# Tuning a nanobody against a putative cysteine protease

A tryptophan near the end of the target's chain offers a broad aromatic face at one side of the site studied here. The target is a putative cysteine protease, the site consists largely of loops, and the binder is a nanobody.

Target sequence: MVNLPVPYLSQNDNQNNPSGSCNVTSMAMVCKFLHPSRNFGKTNKSEQLEDFIYRDFLNRGLSRHNPHDMDEWFKLNKVASVFDGSATLEDIKAHLDRGYPVIIHGYFTAFGHIVVVTGYDETGLIINDPYGEYPYKNWNTGEGVHYSYDLINRTCNIDGIWAHFPFIED

Starting nanobody: EVQLQESGGGLVQAGGSLRLSCAASGSNFRINVFGWYRQAPGKQREVVAVIDGGGDTDYVDSVKGRFTISRDNAKNTVYLQMNSLKPEDTAVYYCNVNGPFPRFINEWGKGTLVTVSS

The two are predicted to dock like this:
Amino acid sequence: MVNLPVPYLSQNDNQNNPSGSCNVTSMAMVCKFLHPSRNFGKTNKSEQLEDFIYRDFLNRGLSRHNPHDMDEWFKLNKVASVFDGSATLEDIKAHLDRGYPVIIHGYFTAFGHIVVVTGYDETGLIINDPYGEYPYKNWNTGEGVHYSYDLINRTCNIDGIWAHFPFIED
Amino acid sequence: EVQLQESGGGLVQAGGSLRLSCAASGSNFRINVFGWYRQAPGKQREVVAVIDGGGDTDYVDSVKGRFTISRDNAKNTVYLQMNSLKPEDTAVYYCNVNGPFPRFINEWGKGTLVTVSS
Repeated sequence: MVNLPVPYLSQNDNQNNPSGSCNVTSMAMVCKFLHPSRNFGKTNKSEQLEDFIYRDFLNRGLSRHNPHDMDEWFKLNKVASVFDGSATLEDIKAHLDRGYPVIIHGYFTAFGHIVVVTGYDETGLIINDPYGEYPYKNWNTGEGVHYSYDLINRTCNIDGIWAHFPFIED
Repeated sequence: EVQLQESGGGLVQAGGSLRLSCAASGSNFRINVFGWYRQAPGKQREVVAVIDGGGDTDYVDSVKGRFTISRDNAKNTVYLQMNSLKPEDTAVYYCNVNGPFPRFINEWGKGTLVTVSS
């Protein structure tokens, strides 16, 4: 059982594309957890980190829809990370056991969605979902929601899981 | 897999308009993410506009309010309507497609030249 204290961020209050910014919002949660005092080049203290990351993707010519560009953004901003397009639940749990969150992709919506895995128990994954709680019908917070392993396998595990494994280098 | 064919480039005077088209072949058009990128001589390729499967759009700041990306799922075609063109919009414009989870696709068209004269 793991439950990492990853700061929760909602995409729904973003200035930039709140309906489609799960990618940068999930990245911002990881950045705040792993590097809480780093500003990543953001100079406007009132701007949300996820809105800065959104603009920085555009400024760098990177696509927030491309998982390799998500890892390139991490690399350019000195956040260690590895993308694996065929990860397993065991890989995810092992990374969480090391004290690091995982970003995963899944069909939680019709066009794909991105969330932060913050922990696990015997029944499922503990997740910060930037959009809210699946199936998104009751305006419930996405903070620390429990998604069953059955749901994860149906939505995220199609010939493996698309996962980003951020970490702190020794 | 997915093949992209751009059209609609040409020479236009500043203040004018052009509409670029990107015809896509292959499966999964409705869920794919499409983008227009441009590359001026001696410069890096930059994003211009992106549209996802749900119709949500992104624009680089320099084209907001002037350019509109759209898609026609019945025709498997993505468009870039370019209004109020400026000489600095002169570039080769490329269509791009990314496939979402679970299959990674990243394909580019051959490009179409847009020249904006002052």

Structures and effects on binding all came from computational prediction, and none was measured. Residues are numbered sequentially along each chain, without an antibody numbering scheme.

At the start, the binder's CDR3 residues F101, P102 and F104 gathered around that tryptophan, target W162. In CDR2, binder D56 hydrogen-bonded to target S19, and binder D58 formed a salt bridge with target R64. Each trial mutated the incumbent, the best design so far, and was compared with it.

## Trial 1: T57→F + N106→M

T57→F + N106→M was predicted to impair binding. Binder T57 in CDR2 had only grazed target N17, and binder N106 in CDR3 had grazed target N66. With larger, nonpolar side chains beside these amides, no reliable pose emerged. Either mutation could have been responsible, and both were dropped.

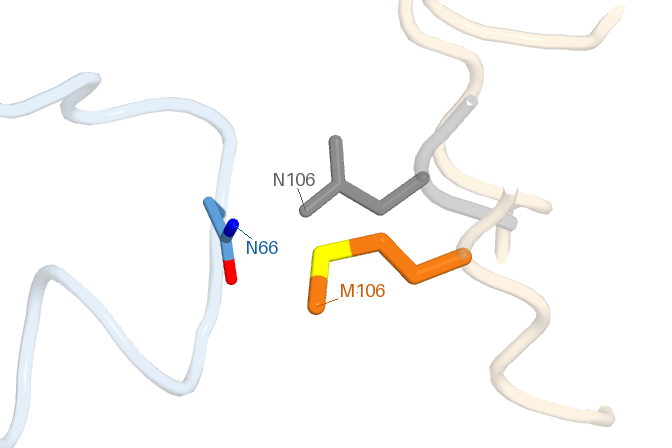
N106→M beside target N66, with the old side chain in gray, the new one in orange and target residues in blue. Here and below, any dashes link polar atoms that lie close in one sampled model; the text follows the consensus of the predictions, so the two can differ.

## Trial 2: Y59→R

Y59→R left predicted binding about the same. Tyrosine and arginine alike barely reached target L58, suggesting that this CDR2 position contributed little. The incumbent stayed.

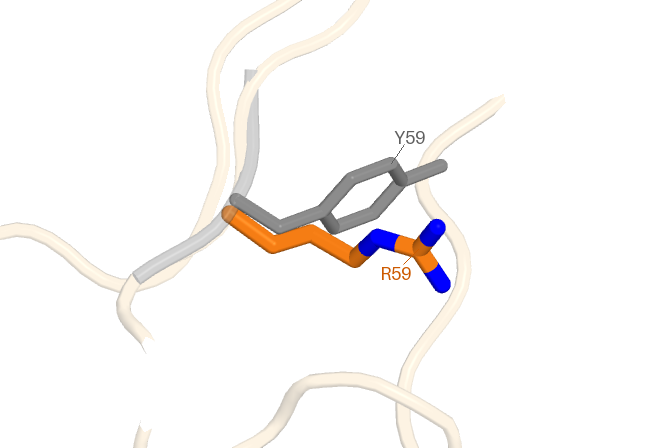
Y59→R, with no target residue close enough to be drawn.

## Trial 3: G53→M

With G53→M, binding was predicted to suffer. The CDR2 glycine had lain at the edge of target F111, and the mutant could not be placed with confidence. The loop may have needed glycine's small size or backbone freedom, and glycine remained.

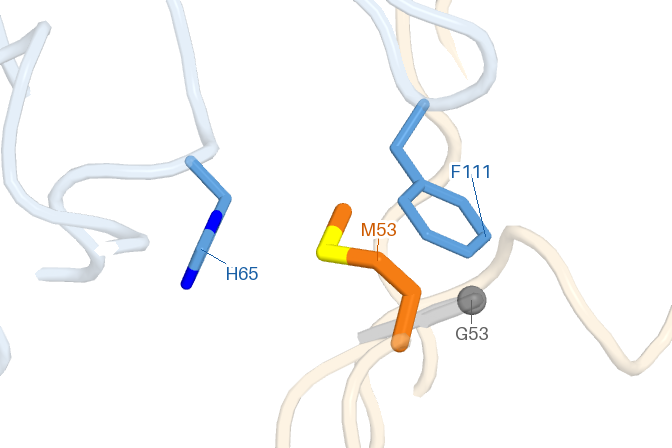
G53→M with target H65 and F111.

## Trial 4: G54→R

G54→R was predicted to improve binding greatly. Glycine had hardly touched target F111, whereas arginine packed against it. Arginine's long chain and flat, charged tip both suit an aromatic ring, which probably explains the gain. This design became the incumbent.

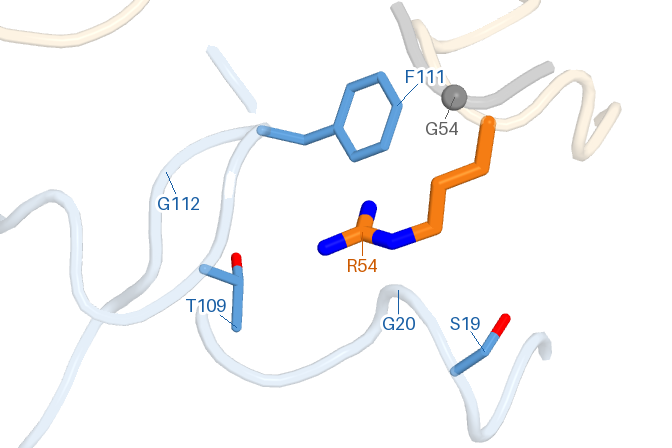
G54→R with target S19, G20, T109, F111 and G112.

## Trial 5: D58→E + N98→L

Together, D58→E + N98→L were predicted to improve binding. Glutamate preserved what aspartate had in the incumbent: a hydrogen bond to target Y54, packing on target Y54 and L58, and the salt bridge to target R64. In CDR3, leucine traded asparagine's hydrogen bond to target S63 for packing on target H65 and N66.

Binder I31 also reached target F111, while binder P102 left target Y107. Leucine's new packing is a plausible cause, but it was not tested alone. Both mutations were carried forward.

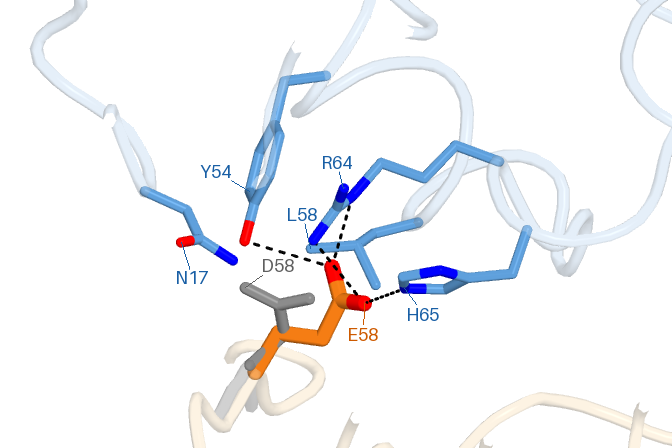
D58→E with target N17, Y54, L58, R64 and H65.

## Trial 6: N32→D

N32→D made no appreciable difference to predicted binding. Neither side chain at this CDR1 position held a steady contact, so the added charge apparently had no partner. It was not kept.

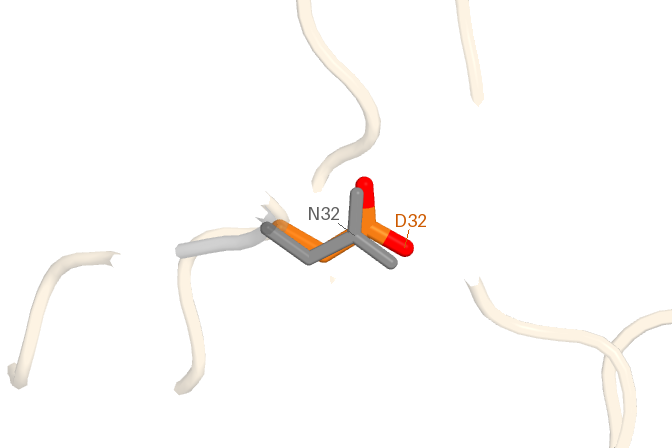
N32→D, with no target residue near enough to show.

## Trial 7: V50→L + L98→R

The prediction for V50→L + L98→R was impaired binding. Binder L50 in CDR2 brushed target L58 and S63 as well as H65, without packing firmly. Binder R98 kept target N66 but lost H65.

Binder R54 gained a hydrogen bond to target T109, and binder P100 packed on target F111. However, the backbone hydrogen bonds from binder F101 to target Y107 and from binder P102 to target W162 disappeared, perhaps outweighing those gains. The pair was discarded.

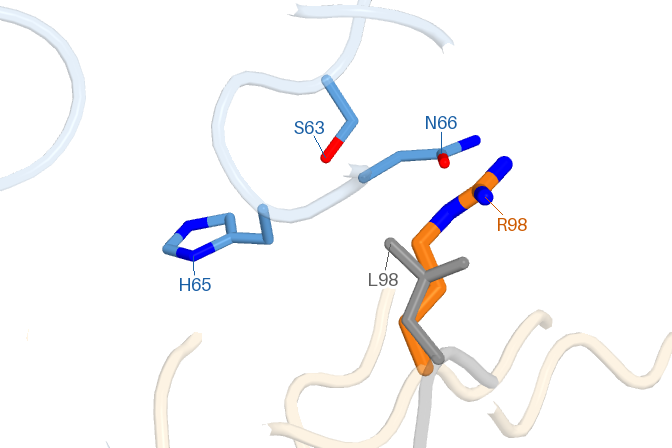
L98→R with target S63, H65 and N66.

## Trial 8: V33→F + R54→G

V33→F + R54→G was predicted to impair binding severely. Binder V33 in CDR1 had packed on target H65, and binder R54 on target S19 and F111. The mutant had no dependable pose. Removing the arginine undid an earlier gain, and phenylalanine may also have crowded the histidine. The incumbent stood.

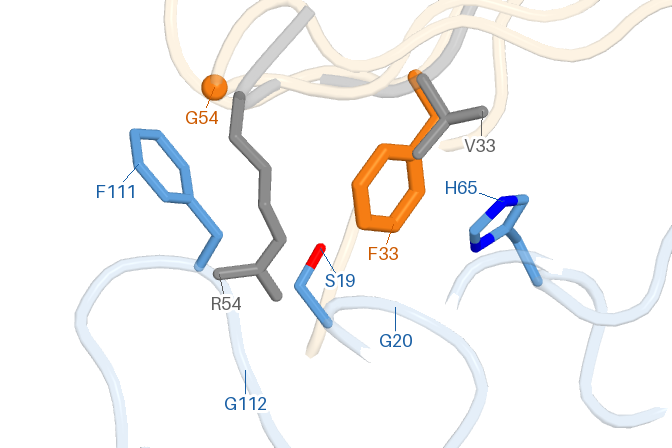
R54→G and V33→F with target S19, G20, H65, F111 and G112.

## Trial 9: P100→G

P100→G was expected to impair binding. Both residues only skimmed target Y107 and W162, and although binder E58 lost its packing on target Y54, the contacts explain little. Proline may have helped by stiffening CDR3, and it was retained.

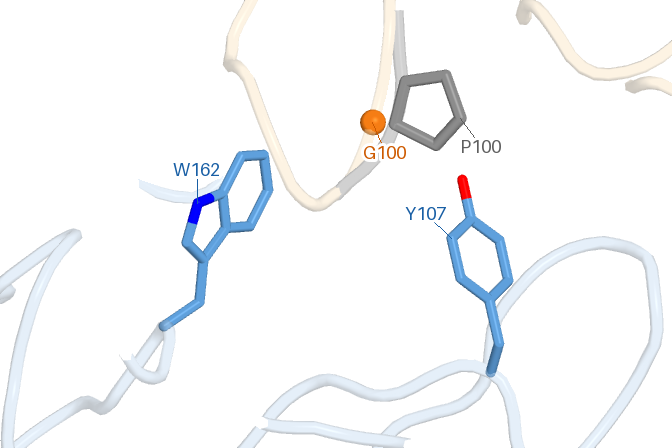
P100→G with target Y107 and W162.

## Trial 10: L98→Q + P102→M

A large predicted loss of binding followed L98→Q + P102→M. Glutamine hydrogen-bonded to target S63 but gave up leucine's packing on target H65 and N66. Methionine kept proline's contact with target I158 and its backbone bond to target W162, and added packing on target Y107. Next door, binder F101 lost target C156 and I158. Lost packing or a looser loop could account for the result, and neither mutation was kept.

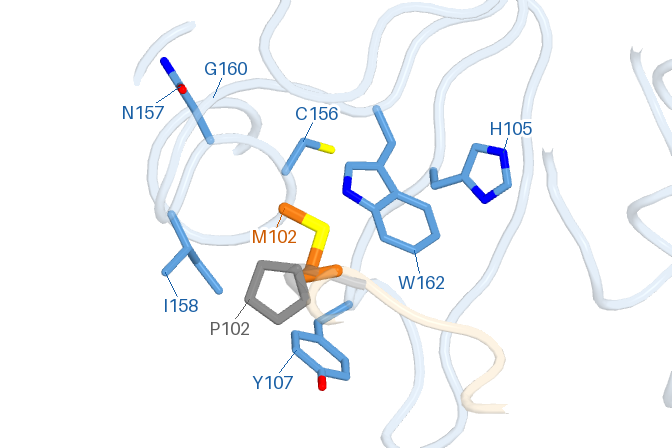
P102→M with target H105, Y107, C156, I158 and W162 among the residues drawn.

## Trial 11: F101→M

F101→M was predicted to improve binding. Methionine retained packing on target G106, Y107 and W162 and the backbone bond to Y107. It gave up target C156 and I158 and picked up target H105, while binder E58 stopped packing on target Y54. A flexible hydrophobic chain may fit this recess better than a rigid ring. The mutant became the incumbent.

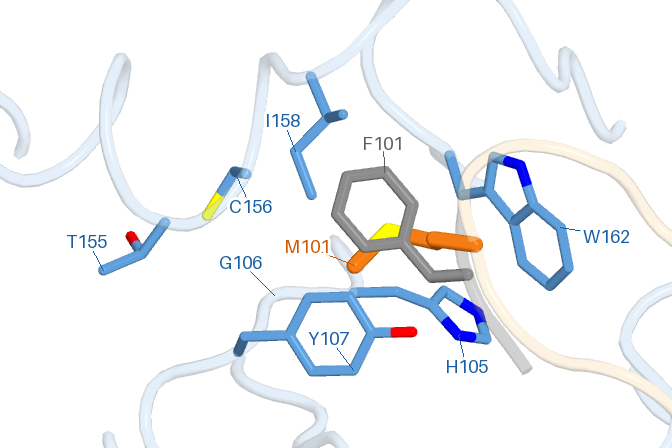
F101→M with target H105, G106, Y107, T155, C156, I158 and W162.

## Trial 12: N106→Y

For N106→Y, the prediction was sharply impaired binding. Where asparagine had barely met target N66, tyrosine hydrogen-bonded to it and packed on both it and target H68. The pose shifted, bringing binder framework residue V47 against target G61 and L62. Binder D56 lost its bond to target S19, and binder M101 left target H105 and G106. The local gain apparently came at the expense of established contacts, and asparagine stayed.

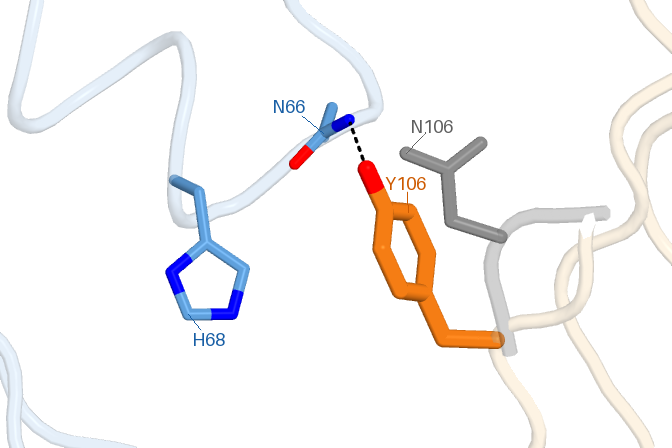
N106→Y with target N66 and H68.

## Trial 13: M101→P

M101→P was predicted to impair binding greatly. Proline kept the backbone bond to target Y107 and contact with target W162, but no longer packed on target H105, G106 or Y107. Binder E58 regained packing on target Y54. Proline's short ring probably left the recess underfilled, and methionine was retained.

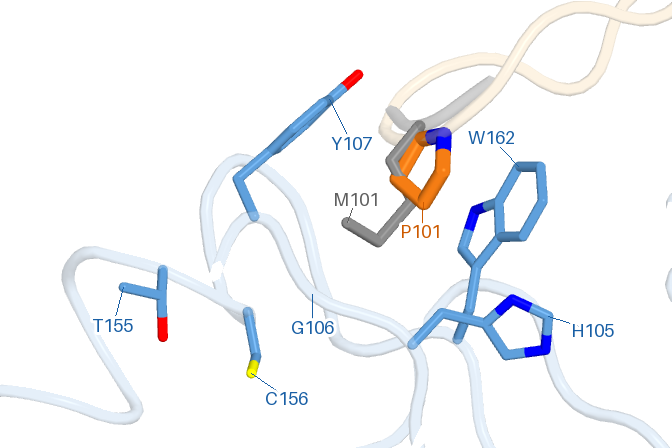
M101→P with target H105, G106, Y107, T155, C156 and W162.

## Trial 14: E58→Q

Predicted binding fell steeply with E58→Q. Glutamate had hydrogen-bonded to target Y54, packed on target L58 and paired with target R64, whereas the glutamine mutant had no trustworthy pose. Glutamine is nearly the same shape but neutral, which points to the negative charge as the essential feature. The incumbent was unchanged.

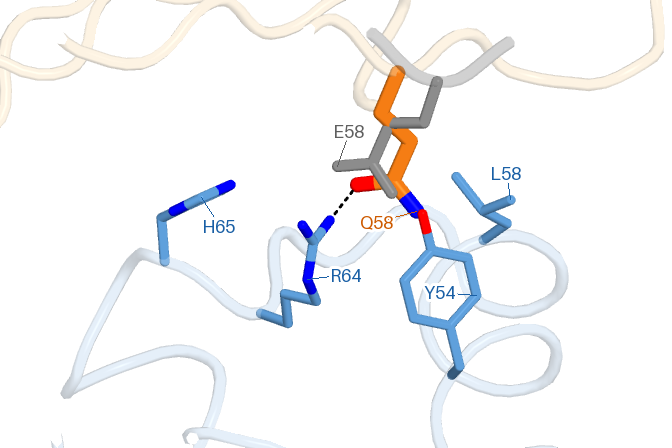
E58→Q with target Y54, L58, R64 and H65.

## Trial 15: R54→S + F104→L

R54→S + F104→L was computed to impair binding heavily. Serine still touched target F111, though it has much less surface to offer. Leucine kept target P67, H68 and W162 but lost N66. Binder E58 exchanged its hydrogen bond to target Y54 for packing, and binder P102 reached target D159. Shrinking either side chain could have been costly, and both mutations were dropped.

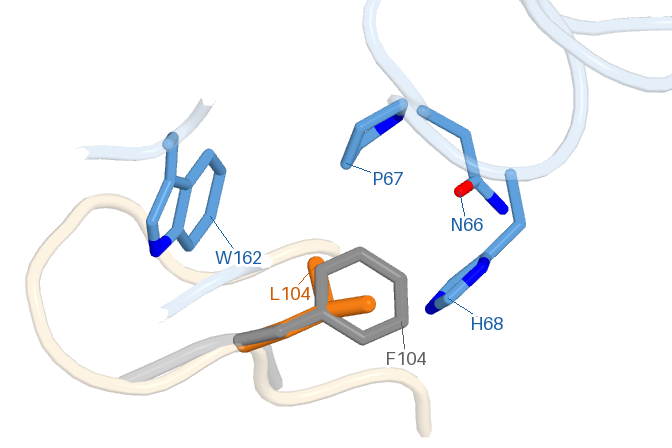
F104→L with target N66, P67, H68 and W162.

## Trial 16: L98→Y + P100→Y

L98→Y + P100→Y brought a large predicted impairment of binding. Binder Y98 added hydrogen bonds to target H65 and extended its packing to target P67 and W162. Binder Y100, replacing a proline that hardly touched, hydrogen-bonded to target H105 and Y107 and packed on them and on target G112 and W162.

Binder Y37 also bonded to target D69. Yet, as in trial 12, binder V47 met target G61 and L62, binder D56 lost target S19, and binder M101 lost target H105 and G106. The bulky rings seem to have displaced better interactions, and the pair was rejected.

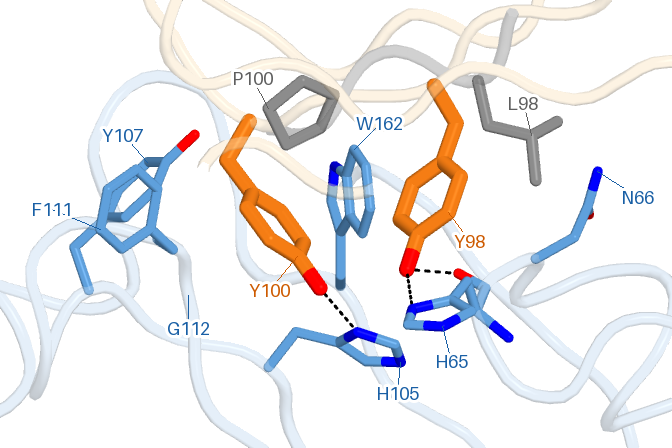
L98→Y and P100→Y with target H65, N66, H105, Y107, F111, G112 and W162.

## Trial 17: E58→D + R103→H

E58→D + R103→H was predicted to improve binding. Aspartate kept the salt bridge to target R64 and the bond to target Y54, packed on Y54 instead of target L58, and added a hydrogen bond to target N17. Binder T57 also bonded to N17 through its backbone, and binder D52 packed on target H65. In CDR3, histidine only grazed target D159 and W162, much as arginine had grazed W162. The shorter acid may have drawn CDR2 closer, but the two mutations were not separated. Both were kept.

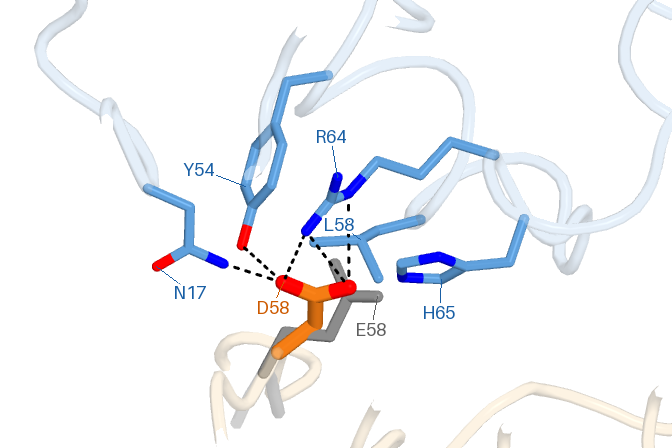
E58→D with target N17, Y54, L58, R64 and H65.

## The final design

The design from trial 17 was the best overall and was predicted to bind far better than the start, with a confidently modelled interface. It carried G54→R + N98→L + F101→M + R103→H, with position 58 back at aspartate.

Final nanobody: EVQLQESGGGLVQAGGSLRLSCAASGSNFRINVFGWYRQAPGKQREVVAVIDGRGDTDYVDSVKGRFTISRDNAKNTVYLQMNSLKPEDTAVYYCNVLGPMPHFINEWGKGTLVTVSS

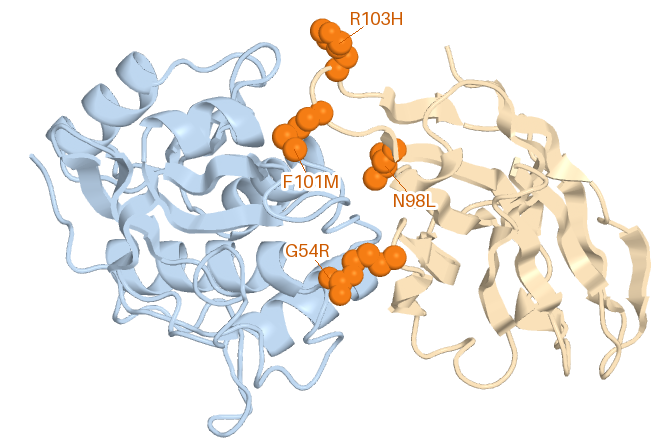
The final complex, with the target in pale blue, the binder in pale orange and side chains that differ from the start as orange spheres.

## What this target wants

In CDR2, the predictions favor an acid at binder position 58 facing target R64 and Y54, arginine at 54 against target F111, and a hydrogen bond from binder D56 to target S19.

In CDR3, they favor methionine at 101 against target H105, G106, Y107 and W162, with backbone bonds from 101 to target Y107 and from 102 to target W162. Leucine at 98 on target H65 and N66, proline at 102 and phenylalanine at 104 also look worth keeping, although each was changed only alongside another mutation.

They argue against neutralizing binder position 58, shortening 101 to proline, loosening 100 with glycine, or adding bulk at 53 or 106. Extra contacts were a poor bargain when they came with the loss of those made by binder D56 and M101.